The target is a UvrABC system protein-like sequence from flowering plants (Mesangiospermae): MAHLRNSCYGEITPSVHSNVSIAGGGGVCMMSNTWKEEQHPSFITFISSFLRANSFRLNFVPISPDLIFNCGGLSVAFIFITNWDCHDTSPIFGRVQKLKGQFANLYVVVTLPTKEQKDSFGSSYFKYGMEFGRPIFVPVQDLEMGFEKIVKIAHARGVCKRQDIVSKLKDERERSVQGMDIFLKVVTSIPGIDNHDANALNQAIGSIEAIAKASKEFILESTDLSTDKAETITRFFRDPKFYLGPKII

Its site spans a helical face and a neighboring strand. The binder starts as this nanobody: QVQLVESGGGLVQAGDSLRLSCAASGLDSDDYVMGWFRQAPGREREFVASISWSGGRTYGTDSVKGRFAISRDNAKNTMYLQMNSLKPEDTAVYYCAALDLFNVGGLRDYWGQGTQVTVSS

Predicted complex (target, then binder):
């Protein structure tokens, strides 16, 4: 199974082949009651079977899009045009404009099996669709390919969001660990200062800059360090023999 | 890789005719629609006319209906806009556009650089 690229926001690569594979589980598909009633029962049966095979739970609800998917904690709304009307296209674009204002993640999947429908959609898109900026219109050649594309889009969006969250948590943990490791390495480089002393200094004073500025008396009052260690620390940061030049990290 | 190059613009008088051409190259898909847009100074770009790749179906905006005719020569991969009974209101930069419905990356549009049409009264 090929994963989508790391760049997830606002862009989905629609390179869809015949099979959809959903690793790591599914989600919830909410389907409009009104839209469901407009479809042939055999297509609803196809949808139900496809969703079950991909671990999606299907609910029928009174929602304004045709479908809403929740996958990986991300909701994605769909308008699914299953019968493009070549003679009255402007109401579809009016609906897209309305829902674009209500849903942050909206796709418009349009089934265009005939040359007449392709031509009608193309001309209507030129007239009306280009003004939306970048609502994502996804033409498809048949109904089953259209629904398979919908599920793939929803899953890909959920996977990308989850990967971004995991990456942020890993980066935060790595920064925290690295910061403490650097502190210990610097402070224990002071002659006679061990890890126990460094932890005491961290707890009482908190930063290398603060330790460097601290008086011997402050170190003695704030920590359990001996007079000799407190003197060594203050001399280490103030004596030119120990400090060969500033290094800013 | 898709390139669209417009030609045939110029300065004419009201009532005259002009024929615009759009030479297309690099189009790999059978499933695309071509069209003309225009943009007058200080106005938004507007749709003029479109034609399917097969050359069978055309669509045009009401303001040019009966005056402009769009056509396509598939052998030359060239689209034309015949503009008759020109009015000063037709003065604009005319752009050729192509729409690839089933591109691998999804719906994709391509644009030419434009050709100036000026109609004096």
């Amino acid at each position: 199974m090929a994963h989508l690229r790391n760049s997830c926001y606002g862009e989905i690569t629609p390179s869809v082949h015949s099979n959809v594979s959903i690793a790591g589980g599914g989600g919830v598909c909410m389907m409009s009651n009104t839209w469901k009633e407009e479809q042939h029962p055999s297509f609803i049966t196809f949808i139900s079977s496809f969703l079950r095979a991909n671990s999606f739970r299907l609910n029928f609800v009174p929602i304004s899009p045709d479908l809403i998917f929740n996958c990986g904690g991300l909701s994605v709304a769909f308008i699914f045009i299953t019968n493009w009307d070549c003679h009255d296209t402007s109401p579809i674009f009016g609906r897209v404009q309305k829902l674009k204002g209500q849903f942050a993640n909206l796709y418009v999947v349009v089934t265009l099996p005939t040359k007449e429908q392709k031509d009608s959609f193309g001309s209507s898109y030129f007239k009306y669709g280009m003004e939306f900026g970048r609502p994502i219109f996804v033409p498809v050649q048949d109904l089953e390919m259209g629904f398979e594309k919908i599920v793939k889009i929803a899953h890909a969006r959920g996977v990308c969001k989850r990967q971004d969250i995991v990456s942020k948590l890993k980066d935060e943990r790595e920064r925290s660990v690295q910061g403490m490791d650097i502190f210990l390495k610097v402070v224990t480089s002071i002659p006679g200062i061990d890890n126990h002393d460094a932890n005491a200094l961290n707890q009482a004073i908190g930063s290398i800059e603060a330790i460097a500025k601290a008086s011997k008396e402050f170190i003695l009052e704030s920590t359990d360090l001996s007079t000799d260690k407190a003197e060594t620390i203050t001399r280490f940061f103030r004596d030119p023999k120990f400090y060969l030049g500033p290094k800013i990290i | 890789q898709v390139q669209l190059v417009e030609s045939g613009g110029g300065l004419v008088q009201a009532g005259d005719s002009l024929r615009l051409s759009c030479a297309a190259s690099g189009l790999d898909s059978d499933d695309y629609v071509m069209g003309w847009f225009r943009q007058a100074p200080g106005r938004e770009r507007e749709f003029v006319a479109s034609i399917s790749w097969s050359g069978g179906r055309t669509y045009g905006t009401d303001s040019v209906k009966g005056r402009f005719a769009i056509s396509r020569d598939n052998a030359k991969n060239t689209m034309y806009l015949q503009m008759n009974s020109l009015k000063p209101e037709d003065t604009a930069v005319y752009y050729c556009a192509a729409l690839d419905l089933f591109n691998v990356g999804g719906l994709r549009d391509y644009w030419g650089q434009g050709t100036q049409v000026t109609v004096s009264s």

Numbering is sequential along each chain, not by an antibody scheme. Initially, the binder surrounds target F126, its CDR2 meets acidic E116 and D119, and its CDR3 reaches P139. All structures and binding effects here are computed rather than measured.

How does F102L+L107D compare with the starting design in affinity? It is predicted to fall far short. Binder F102 originally rests on target K118, P139, V140 and Q141, and binder L107 on Y125 and P139. The variant has no reliable pose, perhaps because it loses an aromatic ring and puts a charge against a nonpolar patch.

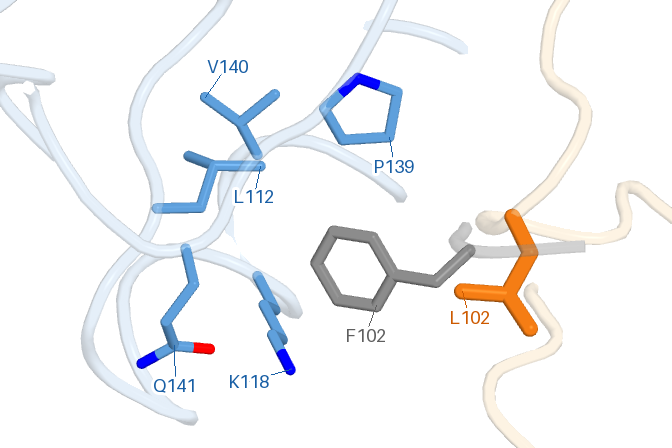
F102L near target K118, P139, V140 and Q141, with the old side chain gray, the new orange and target residues blue. In every panel, a dashed line is a polar contact in that particular model; only those that persist from model to model count as bonds in the text.

What does Y59H+G106R+L107Y do to binding? It greatly impairs predicted binding. Beforehand, binder Y59 touches target S123, binder L107 covers Y125 and P139, and G106 has no regular partner. The variant cannot be placed with confidence, so no new contacts explain the loss.

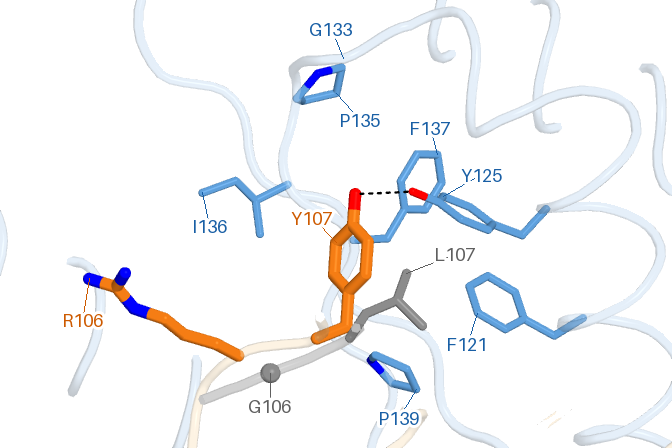
L107Y and G106R near target Y125, I136, F137 and P139.

Is binding better after V104E+L107V? Better, yes, by prediction, making this the best design so far. Binder V107 keeps leucine's contacts with target Y125 and P139, adds F121 and F137, and hydrogen-bonds to F137 backbone to backbone. The shorter side chain may let the loop approach the strand. Binder position 104, previously unengaged, gains a backbone hydrogen bond to target K149. The pose shifts, costing binder D31 and R57 their salt bridges.

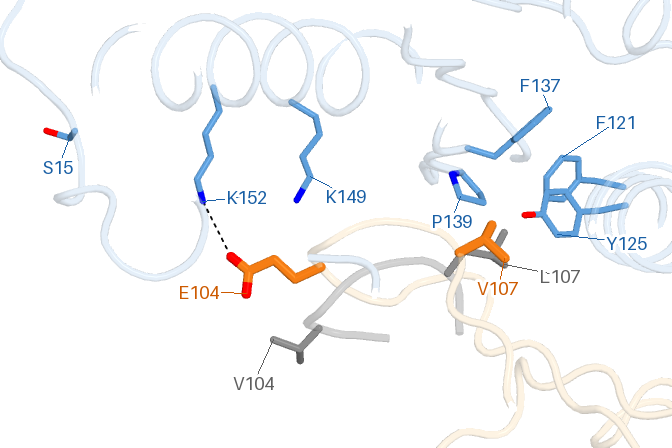
L107V and V104E with target F121, Y125, F137, P139 and K149.

How does V33I+D109V measure up? It is predicted to outperform the best design so far and replaces it. Binder I33 retains target G122 and F126 and reaches D119. Binder V109 touches target M130 as aspartate did, plausibly suiting that nonpolar neighbor better. Binder D31 also regains its salt bridge with target K118. Neither change can be credited alone.

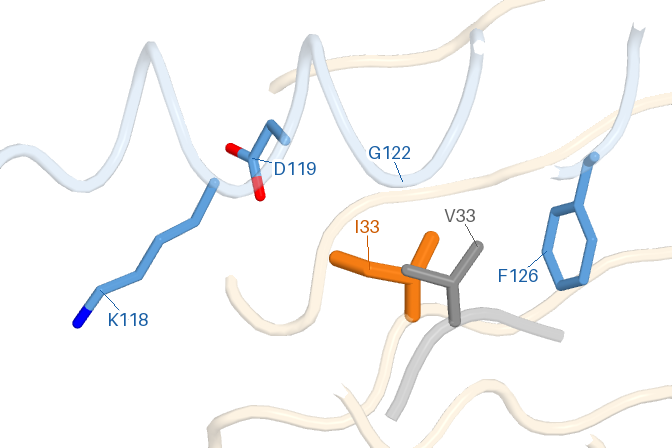
V33I beside target D119, G122 and F126.

What effect does F102Y+E104Y have? It weakens modelled binding and is dropped. Binder Y102 keeps target K118 and P139 but loses V140 and Q141, suggesting the added hydroxyl fits poorly. Binder Y104 trades the hydrogen bond to target K149 for contact with target H3.

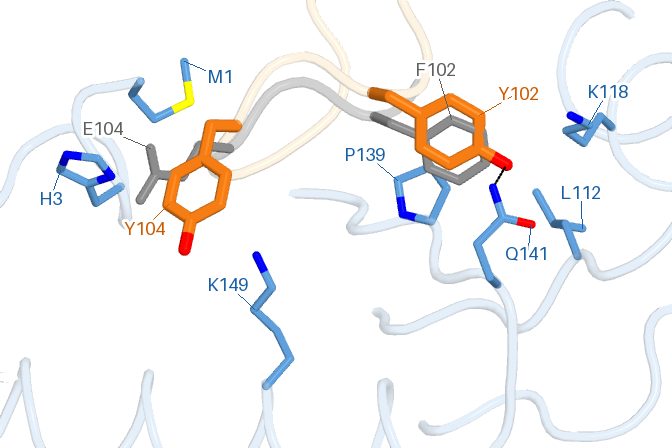
F102Y and E104Y with target H3, K118, P139 and K149.

Is binding better after D31N+M34L+G55T, or not? Predicted binding improves, and all three changes carry forward. Where glycine had no lasting contact, binder T55 meets target K115 and hydrogen-bonds to D119, a plausible but unisolated source of the gain. Binder N31 gives up the salt bridge to target K118, while position 34 still only grazes F126.

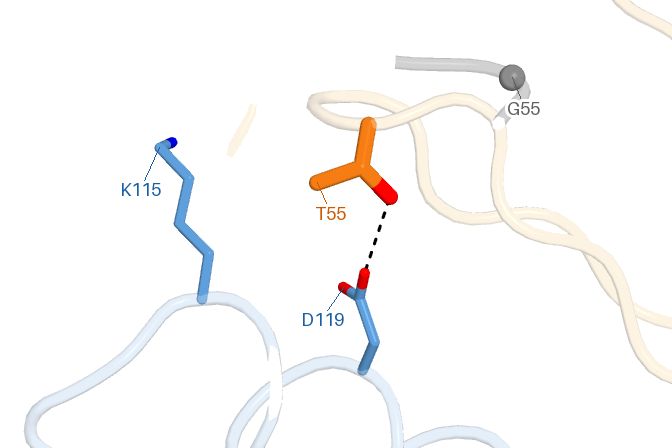
G55T near target K115 and D119, with the old binder overlaid on the new pose.

How does S54Y+A97V+V107W compare with the best design so far? Its expected affinity is far lower. Binder Y54 gains a hydrogen bond to target K115, and V97 stays on target F126. However, binder W107 loses target F121 and the backbone pairing with F137, though it still hydrogen-bonds to that residue. Its bulk may displace the loop, as binder E104 also releases target K149.

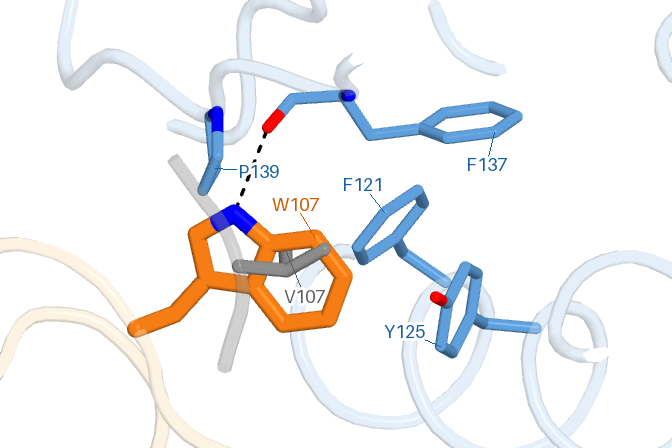
V107W among target F121, Y125, F137 and P139.

What does L34Y+Y59F+L101I do to binding? It leaves predicted binding about unchanged and is not kept. Binder F59 adds target K127 to S123, binder I101 adds P139 to K118 and F121, and position 34 remains peripheral. The conservative changes at 59 and 101 appear tolerated, but extra contacts need not bring a gain.

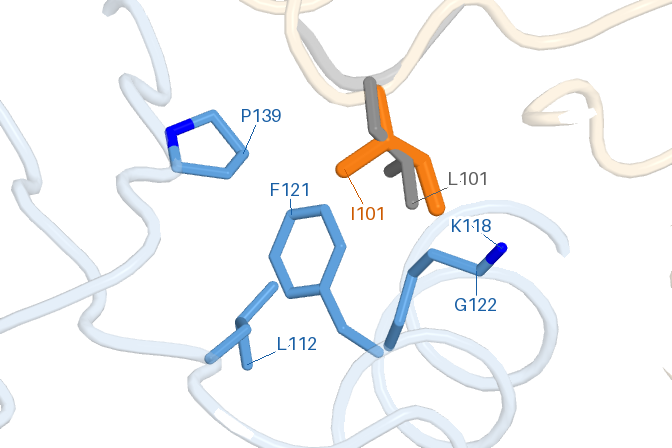
L101I beside target K118, F121 and P139.

Does Y59L+L99F+F102I improve binding? No, the prediction is much worse. Binder L59 adds target K127 and binder F99 adds F121, but I102 holds none of phenylalanine's partners. Binder V107 also loses its pairing with target F137, suggesting that the reshaped CDR3 sits poorly along the strand.

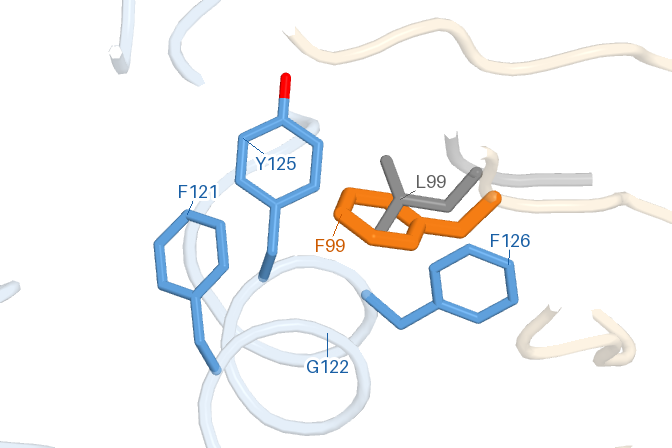
L99F against target F121, G122, Y125 and F126.

How does S50Q+T55V+L101P fare in affinity? It is computed to fall well below the best design so far. Binder Q50 keeps target F126 and gains a hydrogen bond to S123. Binder V55, lacking threonine's hydroxyl, loses the bond to target D119. Binder P101 loses target K118, and its rigid ring may distort the loop.

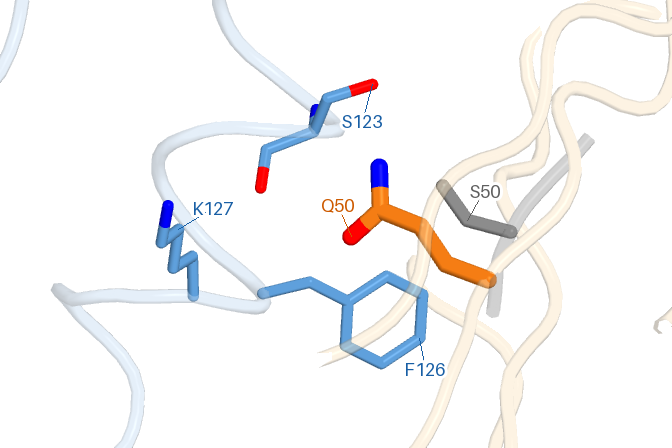
S50Q near target S123, F126 and K127.

What happens to binding with S54G+L99F? It is predicted to weaken sharply. Binder S54 only brushed the target, and glycine makes no stable contact. Binder F99 keeps target Y125 and F126 but loses G122, while binder A97, L101 and F102 also shed contacts. Both variants containing F99 fare badly, so the ring may crowd a space suited to leucine.

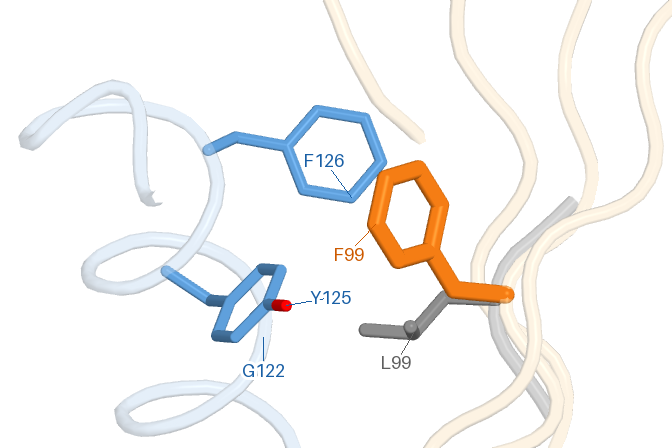
L99F with target G122, Y125 and F126.

Is binding stronger after G35D+L101Q+F102W? No, it is modelled as far weaker. Binder D35 puts a charge against target F126, which glycine scarcely reached, and burying it is probably costly. Binder Q101 swaps packing on target K118 for a hydrogen bond to its backbone, and binder W102 loses target Q141.

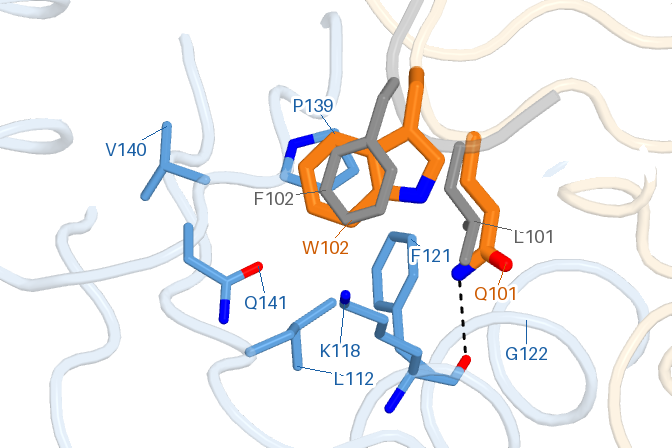
F102W and L101Q near target K118, F121, P139 and V140.

Where does N31D+N103G+V109E stand against the best design so far? It falls short in predicted affinity. Binder positions 31 and 103 make little or no contact before or after. Binder E109 keeps target M130 and adds a hydrogen bond to Y125, which may not repay the cost of restoring a charge beside nonpolar residues.

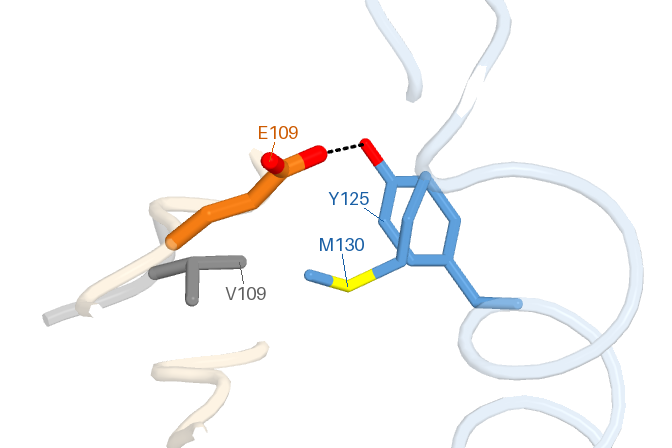
V109E beside target Y125 and M130.

How does S52N+G106M affect binding? It severely impairs computed binding. Binder N52 retains serine's hydrogen bond to target D119 but not its packing. Binder M106 reaches target I136, S222 and D224, where glycine only skimmed the strand. The pose moves, possibly to accommodate methionine, and binder T55 loses its K115 contact and D119 hydrogen bond on the target.

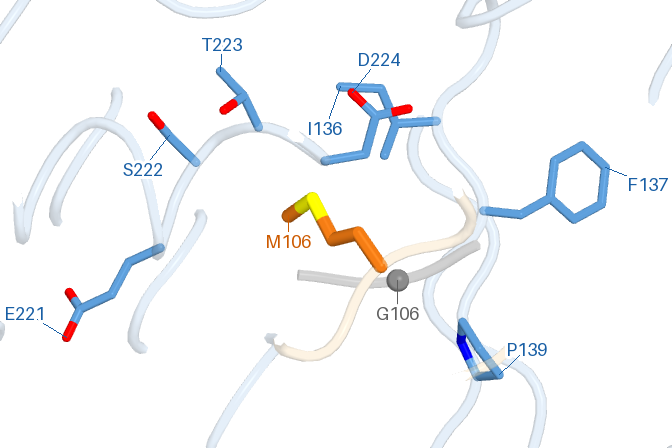
G106M near target I136, S222 and D224, with the old binder overlaid on the new pose.

Is binding better with I33V+T55R? No, it is expected to be worse. Binder position 33 touches target G122 and F126 either way. Binder R55 replaces threonine's hydrogen bond to target D119 with a salt bridge, but binder R57 loses its own bridge there. The two arginines may compete for one carboxylate.

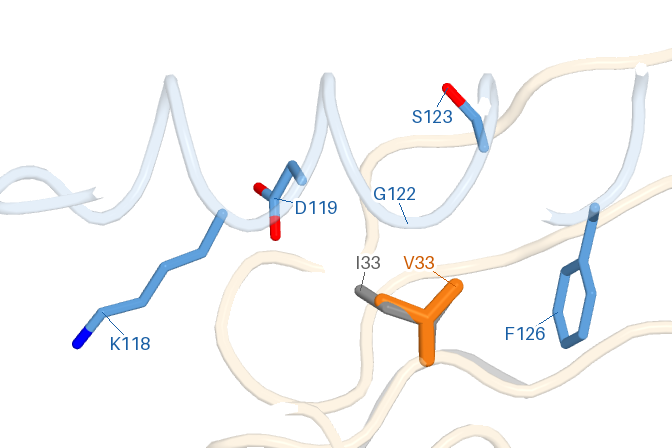
I33V near target D119, G122 and F126.

How does R57L+V107S compare in affinity? It is predicted to trail the best design so far. Binder L57 touches target D119 but cannot form arginine's salt bridge. Binder S107 keeps the backbone pairing with target F137 and adds a hydrogen bond, yet loses F121 and P139, suggesting that nonpolar packing matters here too.

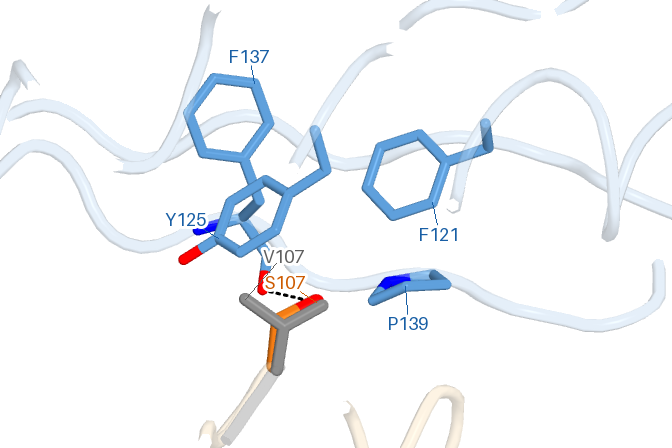
V107S among target F121, Y125, F137 and P139.

What does S50D+R57K+L101K do to binding? It reduces modelled binding. Binder D50 gains a hydrogen bond to target S123 but places a charge against F126. Binder K57 loses the salt bridge to target D119, while binder K101 forms one and leaves F121. The new polar contacts apparently do not cover these costs.

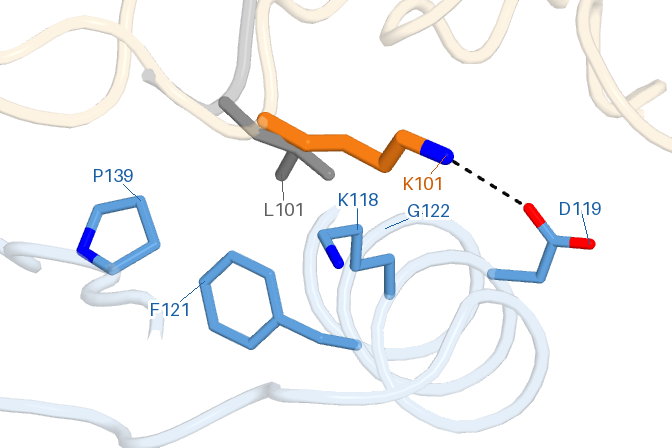
L101K beside target K118, D119 and F121.

The best design overall carries D31N+V33I+M34L+G55T+V104E+L107V+D109V and is predicted to bind far better than the start, with a confidently modelled interface: QVQLVESGGGLVQAGDSLRLSCAASGLDSDNYILGWFRQAPGREREFVASISWSTGRTYGTDSVKGRFAISRDNAKNTMYLQMNSLKPEDTAVYYCAALDLFNEGGVRVYWGQGTQVTVSS

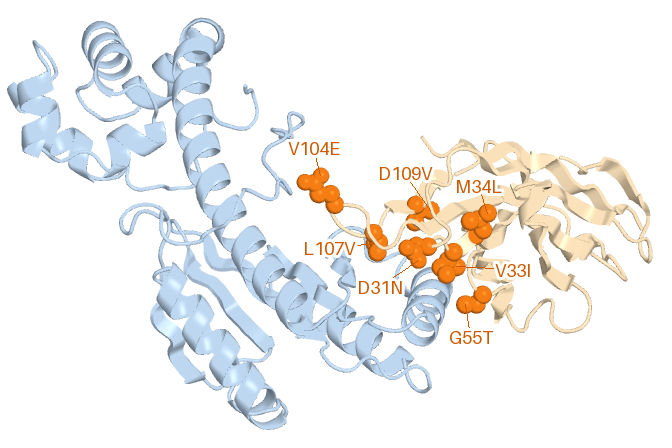
The final complex, with the target pale blue, the binder pale orange and side chains that differ from the start as orange spheres.

The predictions favor an uncharged, largely nonpolar surface over target Y125, F126 and M130, supplied by binder I33, F37, F47, S50, A97, L99, V109 and W111. Around target D119, they favor the binder's small hydroxyl-bearing S52 and T55, plus a salt bridge from R57. In the binder's CDR3, they favor leucine or isoleucine at 101 against target F121, phenylalanine at 102 across P139 to Q141, a backbone hydrogen bond from 104 to K149, and a compact valine at 107 paired with F137.

Because every variant combines changes, individual preferences remain inferences. With that caution, the predictions argue against charges at binder positions 35, 50 and 109, added bulk at 99 and 106, aromatic or polar side chains at 107, and replacing F102.